# Changing a nanobody at the surface of a DNA repair methyltransferase

Our target is a methylated-DNA--[protein]-cysteine S-methyltransferase from Rikenellaceae, possibly just one domain of it: MEIRYTTDRLSVRCVEYDFVQTAFGEMLTAWCCERERELCFATFTTYLGREAAFAELRALFASATMKKIDSKEDIITTPPQRILLAGTQFRLDVWRALLSIERGRTTTYAALAAIAGHPTAVRAVATSVGRNPISVIVPCHRIVPAAGGIGNYHSGAEIKRRLLEWEAR

Our starting binder is this nanobody: EVQLQESGGGLVQAGGSLRLSCAASGRTDDIIIMGWFRQAPGKEREFVAEIGLYTGTTYYADSVKGRFTISRDNAKNTVYLQMNSLKPEDTAVYYCAAKLITSLRQYYWGQGTQVTVSS

Here is the predicted structure of the unmutated complex.
């Protein structure tokens, strides 16, 4: 999987999107169409709803034309060849660190903060984890509290439990 | 911090049935998968069955499909293995196993219960 990082999210001028059913629920998925096709947004709609999910997409790529397409791509069963991560440098550091956490592993927010190069900023790291723009592919569900339990997940704790159970196999 | 206690092992004639139980205690909220492995004398421990405690999704080794059924009682933190149409080849020590959300690659093991199937 090829990963492109940018701090210039406003340079994204065209985004194609659809609502796609997955084994874990409906996702809003969006693809940058400026260059080669790159997945740039994915979130579940089952917790927040379609309107809130689309508002998040629009806020992330405020300069982009949004084009509804008929996509049948389930990114969970058929991972994208290319992704684009757009955000502040601090957020990019956190999301890059998330990508180093392998399937079948979990870690803590404090350990992630150290991997990201921000060991004293654990609360800000946790916020950035919750603002992950590409659910599942960027594995924020693999971060759990040191005190135990499942913790929080942007799309709801039930989806996080299902993802972790699936990955434990 | 998680303890697994098996029960229900014993001696049974070929073609018979047996039901194993595994009760979990301790930090049971961290358990995400429970299951069963078995080890016959001189052989490596092998997978038998497992169940996801949240989804109830089950998986079986090919050698036991159609004969064994895994189930759960989340209120009691217990899983069961119903073993039907038992064969002498099913003779083994059966181990309860669990995976925790903090260590998804590592199994935590019970002490095991002996199952002997006589011909």
């Amino acid at each position: 999987m090829e990963i492109r990082y940018t701090t210039d999210r406003l340079s994204v001028r065209c985004v194609e999107y659809d609502f796609v059913q997955t084994a874990f629920g409906e996702m809003l998925t969006a693809w940058c169409c400026e260059r080669e096709r790159e997945l740039c947004f994915a979130t579940f709609t089952t917790y927040l709803g379609r309107e809130a999910a689309f508002a998040e997409l629009r806020a992330l790529f405020a300069s982009a034309t949004m084009k509804k397409i008929d996509s049948k791509e389930d990114i969970i069963t058929t991972p994208p060849q290319r992704i684009l991560l757009a955000g502040t440098q601090f957020r990019l550091d956190v999301w890059r660190a998330l990508l180093s956490i392998e399937r079948g592993r979990t870690t803590t927010y404090a350990a992630l903060a150290a991997i990201a190069g921000h060991p004293t900023a654990v609360r800000a790291v946790a916020t950035s984890v919750g603002r992950n723009p590409i659910s599942v592919i960027v594995p924020c569900h693999r971060i759990v509290p040191a005190a135990g339990g499942i913790g929080n997940y942007h799309s709801g704790a039930e989806i996080k439990r299902r993802l972790l159970e699936w990955e434990a196999r | 911090e998680v303890q697994l206690q098996e029960s229900g092992g014993g001696l049974v004639q070929a073609g018979g049935s047996l039901r194993l139980s595994c009760a979990a205690s301790g930090r049971t909220d961290d358990i995400i998968i429970m299951g069963w492995f078995r080890q016959a004398p001189g052989k490596e421990r092998e997978f038998v069955a497992e169940i996801g405690l949240y989804t109830g999704t089950t998986y079986y080794a090919d050698s036991v499909k159609g004969r064994f059924t895994i189930s759960r009682d989340n209120a009691k933190n217990t899983v069961y293995l119903q073993m039907n149409s038992l064969k002498p080849e099913d003779t083994a020590v059966y181990y309860c196993a669990a995976k925790l959300i903090t260590s998804l690659r590592q199994y935590y093991w019970g002490q095991g219960t002996q199952v002997t199937v006589s011909s």

The site on the target combines a helix, carrying R161, R162, L164, E165 and A168, with loop residues including G104 to T106, V144, A147 to I150, and R169. Numbering runs sequentially along each chain, with no antibody scheme.

Every structure and outcome here is computed, not measured. We compare each mutant with the incumbent, the best design so far.

## D29→E

We begin in the binder's CDR1, where D29 has no steady contact with the target. The calculation is indifferent to this change. Glutamate only grazes target G149, so its extra reach seems to find nothing useful, and we keep aspartate.

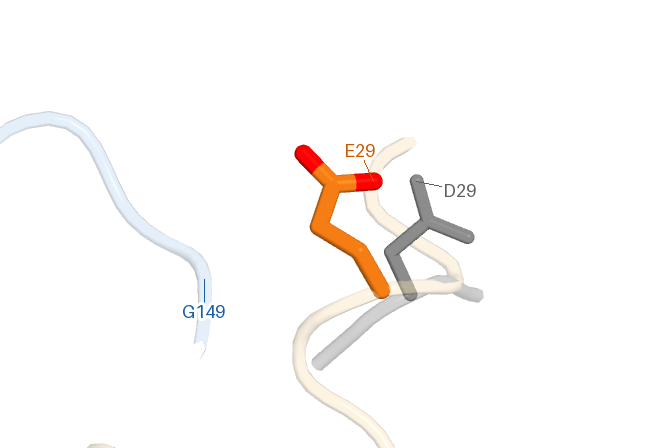
D29→E near target G149, with the old side chain gray, the new one orange and the target blue, as in all the close-ups. Here and below, any dashes link polar atoms that lie close in one sampled model; only those that persist from model to model count as bonds in the text.

## I32→H and R105→D

Binder I32, in CDR1, packs against target L164 and E165. Binder R105, in CDR3, forms a salt bridge with target E102 and a hydrogen bond to the backbone of R103. It also rests against the target's G104 and its own like-charged R105.

The pair is strongly disfavored by the calculation. No reliable pose emerges, and this mutant alone cannot tell us which change is responsible.

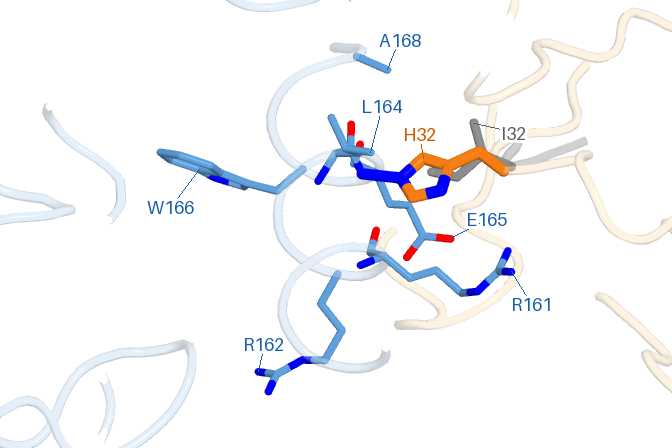
I32→H among target R161, R162, L164, E165, W166 and A168.

## T102→G

In CDR3, binder T102 just brushes target T106. Removing its side chain makes no real difference to the calculation. Glycine brushes the same residue, suggesting that the threonine side chain contributes little.

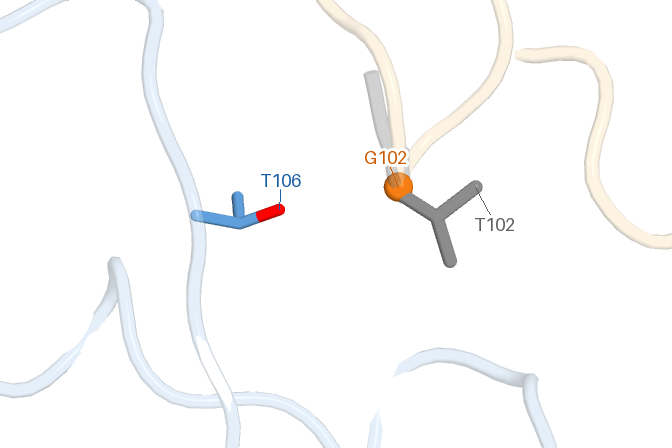
T102→G beside target T106.

## L104→D

Binder L104, also in CDR3, lies against target G104, T106 and A168. The mutant comes out level with the incumbent, which stays. Aspartate gives up that packing and only skims target R105. Perhaps the opposite charges compensate, but the contacts don't establish that.

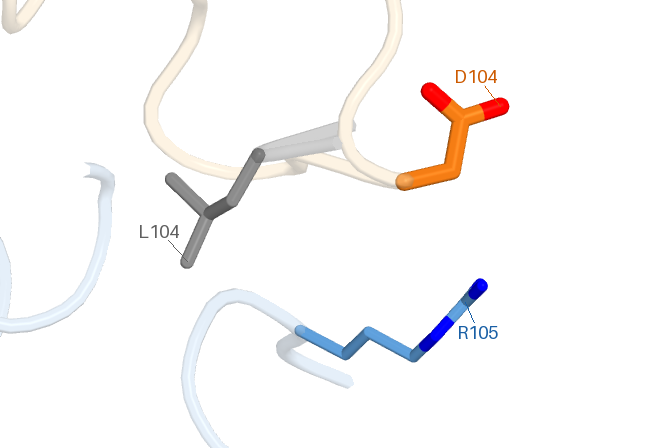
L104→D near target R105, with the old binder laid onto the new pose.

## T102→Q

Back to binder T102 and its faint contact with target T106. Glutamine is favored by the calculation, and this mutant becomes the incumbent.

Q102 uses its backbone to hydrogen-bond with target T106, while binder K99 stops packing on target A168. Since any of these residues has a backbone to offer, glutamine probably helps by settling the loop in a way threonine and glycine do not.

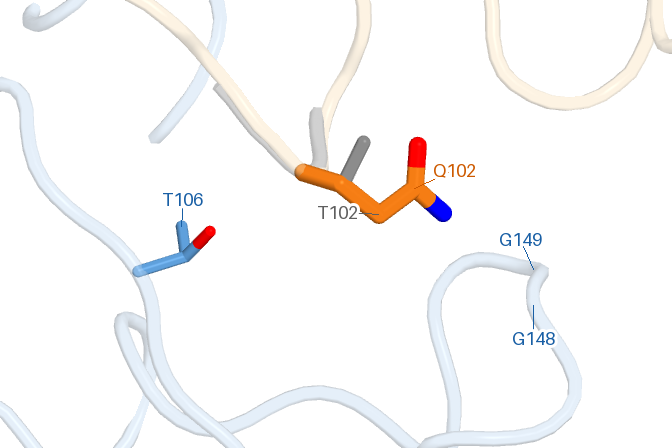
T102→Q with target T106, G148 and G149.

## D30→L

Binder D30, in CDR1, hydrogen-bonds to the backbone of target G149. The calculation has no preference here. Leucine packs on target G148 instead, and binder R27 picks up a hydrogen bond to the backbone of target A147. It looks like an even trade, and D30 stays.

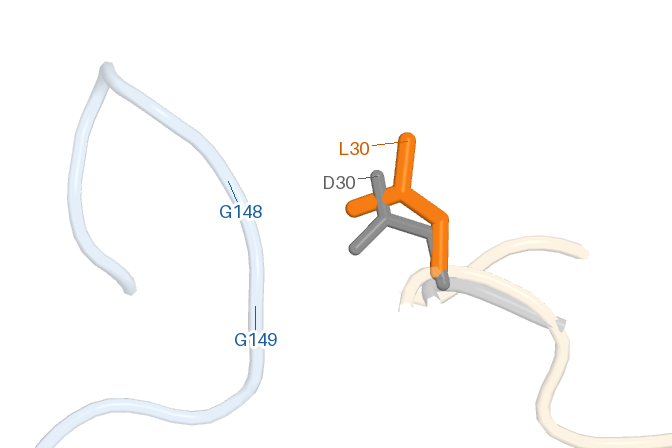
D30→L beside target G148 and G149.

## I32→T, I33→W, T55→P and R105→I

Binder I32 sits against target L164 and E165, and I33 against E165, A168 and R169. In CDR2, T55 holds target E165 through backbone and side-chain hydrogen bonds. Binder R105 bridges to target E102.

The calculation disfavors this set heavily and finds no trustworthy pose. Proline lacks both the backbone NH and the hydroxyl of threonine, and tryptophan may crowd the helix, but neither suspect is tested alone.

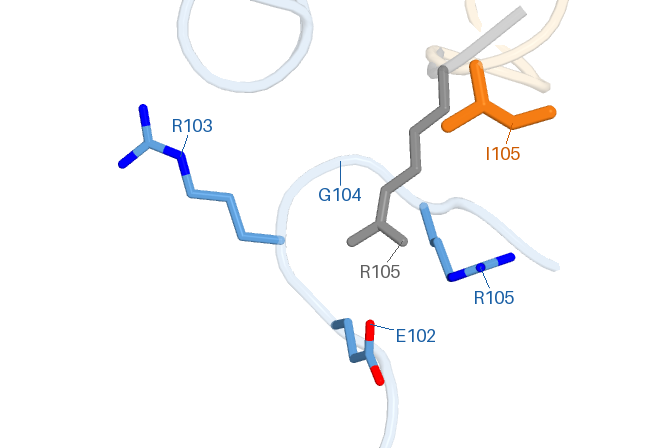
R105→I near target E102 to R105, with the mutant laid onto the earlier design's pose.

## I32→G, G52→A, T57→G and K99→L

Here binder I32 packs on the target helix, while CDR2's G52 lightly touches target E165 and R169, and T57 grazes R169. In CDR3, K99 hydrogen-bonds to the backbone of target A168.

This combination is sharply disfavored, with no dependable pose. Glycine strips away a packing side chain and leucine cannot make lysine's bond; either loss could matter.

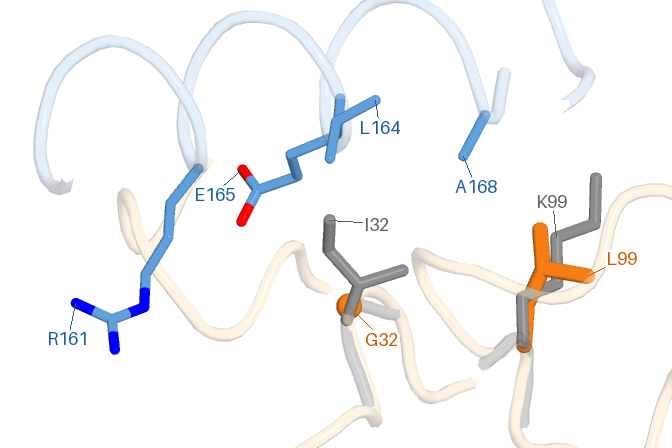
I32→G and K99→L near target R161, L164, E165 and A168, with the mutant laid onto the earlier design's pose.

## K99→Y

Now binder K99, with its bond to the backbone of target A168, changes by itself. Tyrosine is strongly disfavored by the calculation, which can no longer place the nanobody with confidence.

A168 lies at the end of a helix, where exposed carbonyls welcome a positive hydrogen-bond donor. Lysine probably suits that spot as neither tyrosine nor leucine can.

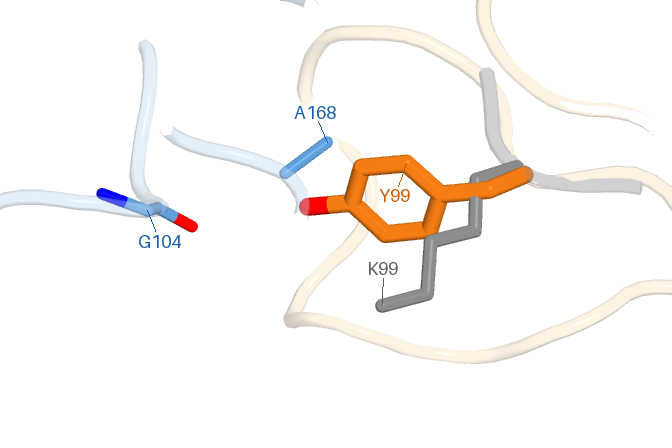
K99→Y near target G104 and A168, with the mutant laid onto the earlier design's pose.

## G52→S and R105→Y

Binder G52 is in slight contact with target E165 and R169, and binder R105 has its bonds to target E102 and R103. The calculation disfavors the pair.

Serine packs on target E165 and hydrogen-bonds to R169, but binder I33 and T55 lose their packing on those residues. Tyrosine rests on target R105 without arginine's bonds. Serine may be displacing its neighbors, though the two changes cannot be separated.

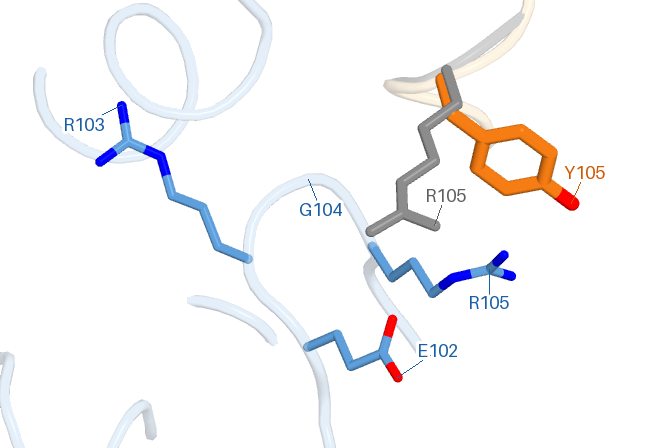
R105→Y beside target E102, R103, G104 and R105.

## Y54→K, K99→H, S103→A and L104→Y

Binder Y54, in CDR2, lies across target E158, R161 and R162, with its backbone bonded to E165. Binder K99 bonds to target A168, S103 grazes target T106, and L104 packs on target G104, T106 and A168.

The mutant is disfavored by a wide margin, and its pose is uncertain. Losing K99 might be enough, given what tyrosine does there, but the other changes may contribute.

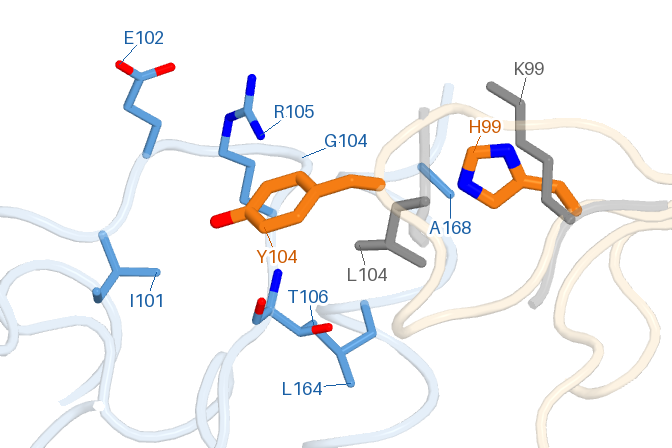
L104→Y and K99→H near target G104, R105, T106, L164 and A168, with the mutant laid onto the earlier design's pose.

## I32→V and R105→D

Binder I32 still packs on target L164 and E165. Binder R105 still pairs with target E102 while crowding the target's R105. This pair is favored by the calculation, and we carry both changes forward.

Valine keeps the packing on target E165. Aspartate forms a salt bridge with target R105 and a backbone-to-backbone hydrogen bond with G104. Binder K99 and L104 gain packing on target A168 and L164, respectively.

Turning repulsion into attraction plausibly helps, though valine may share the credit. Recall that R105→D also accompanied I32→H: histidine now looks the likelier cause of that result.

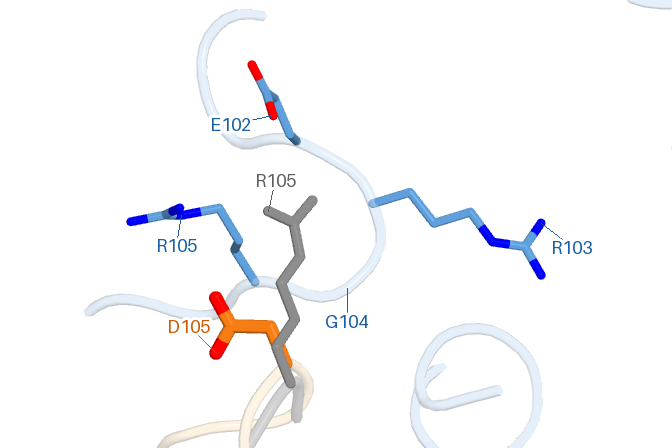
R105→D beside target E102, R103, G104 and R105.

## D30→T, Y54→T, Y59→K and Q106→K

Binder D30 bonds to the backbone of target G149, Y54 covers target E158, R161 and R162, and CDR2's Y59 leans on target R169. Binder Q106, in CDR3, has no steady partner. The calculation favors the set, giving us a new incumbent.

T54 keeps the backbone bond to target E165 without the ring's packing. T30 only brushes the target, and neither lysine makes a lasting contact. Elsewhere, binder R27 bonds to target A147, D29 bonds to target R161, and I101 packs on target G149. Binder K99 loses its packing on target A168, and D105 its backbone bond to target G104.

The smaller side chains may let the loops reseat, but no single change can claim the gain.

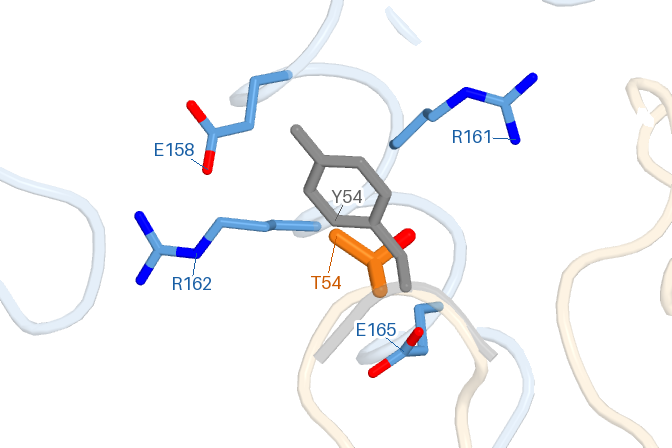
Y54→T with target E158, R161, R162 and E165.

## E50→I, L53→V, I101→Y and L104→Y

In CDR2, binder E50 grazes target R169 and the backbone of L53 bonds to target E165. In CDR3, I101 has a backbone bond to target T106 and packs on V144, G149 and I150, while L104 rests on target G104, T106, L164 and A168.

These changes are disfavored by the calculation. I50 has no steady contact, and V53 keeps its bond. Y101 adds a hydrogen bond to target G149, and Y104 spreads out, bonding to target G104 and E167. Yet binder Q102 loses its bond to target T106. The bulky rings may shift CDR3; a richer set of contacts does not ensure a better prediction.

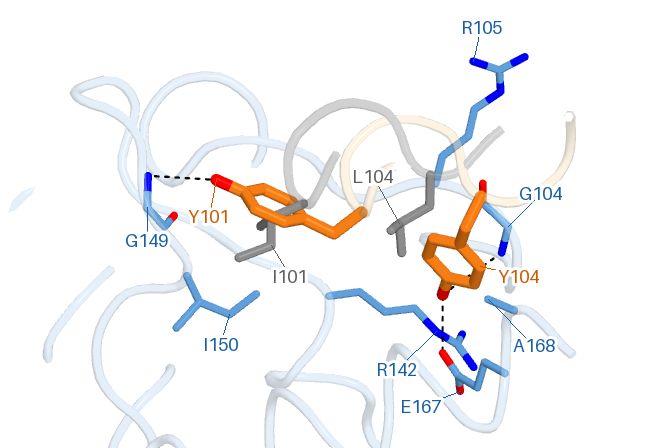
L104→Y and I101→Y among target G104, R105, G149, I150, E167 and A168.

## L104→K and D105→V

Binder L104 packs between the target's loop and helix, while D105 now only lightly touches target G104 and R105. The calculation strongly disfavors this pair.

Lysine merely skims target R105, and valine target G104. Binder T54 gains a hydrogen bond to target E165, but Q102 loses its bond to target T106. Since aspartate at 104 also sheds the packing, without penalty in an earlier design, charge may be the issue: this mutant adds a positive charge and removes a negative one near an arginine.

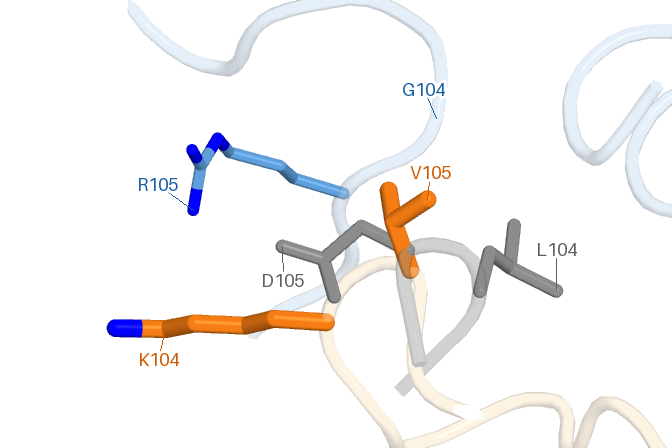
L104→K and D105→V near target G104 and R105, with the old binder laid onto the new pose.

## D29→H

Binder D29 now makes a backbone hydrogen bond to target R161. Histidine is neither favored nor disfavored, so the incumbent stands. H29 loses the bond and just grazes target G149, suggesting that the bond is dispensable.

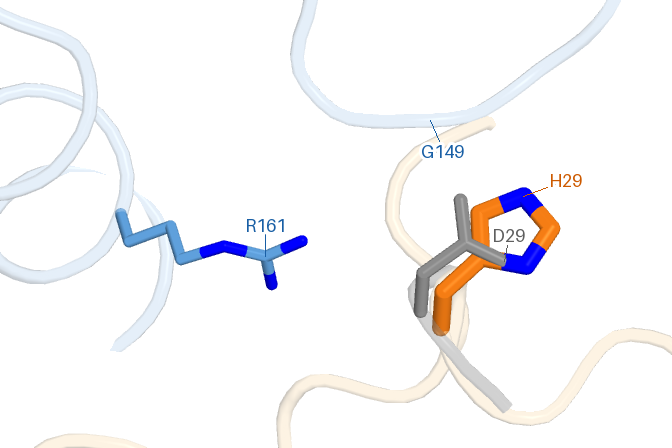
D29→H near target G149 and R161.

## What this target wants from a binder

The best design carries D30→T, I32→V, Y54→T, Y59→K, T102→Q, R105→D and Q106→K. The calculation favors it greatly over the start and models its interface with confidence: EVQLQESGGGLVQAGGSLRLSCAASGRTDTIVIMGWFRQAPGKEREFVAEIGLTTGTTKYADSVKGRFTISRDNAKNTVYLQMNSLKPEDTAVYYCAAKLIQSLDKYYWGQGTQVTVSS

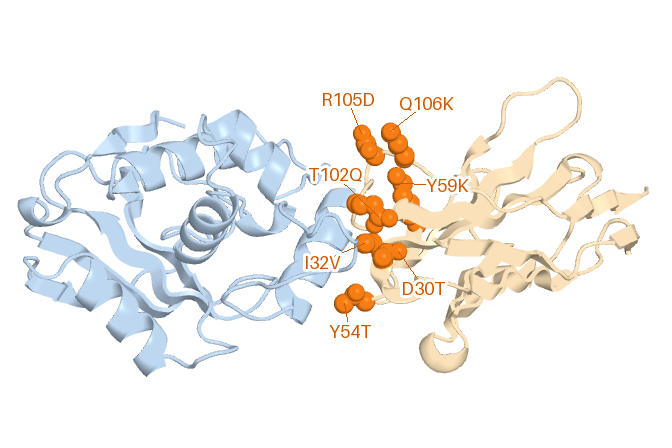
The final complex, target pale blue and binder pale orange, with side chains that differ from the start as orange spheres.

The predictions favor a binder that surrounds target E165 with the backbones of L53, T54 and T55, plus the T55 hydroxyl. Compact hydrophobic residues at binder 32 and 33 lie along the same helix. Binder T57 hydrogen-bonds to target R169, and R27 to the backbone of target A147.

In CDR3, they favor lysine at 99 for the backbone of target A168, and glutamine at 102, whose backbone joins that of I101 in bonding to target T106. Binder I101 covers target V144, G149 and I150. Leucine at 104 supplies packing, although aspartate is tolerated, and aspartate at 105 appears to suit the target's nearby arginine. Binder positions 29 and 30 are forgiving.

Above all, the predictions argue against replacing K99. More tentatively, because these changes come in groups, they discourage polar residues or glycine at binder 32, proline at 55, a side chain at 52, aromatic rings at 101 and 104, and added positive charge facing target R105.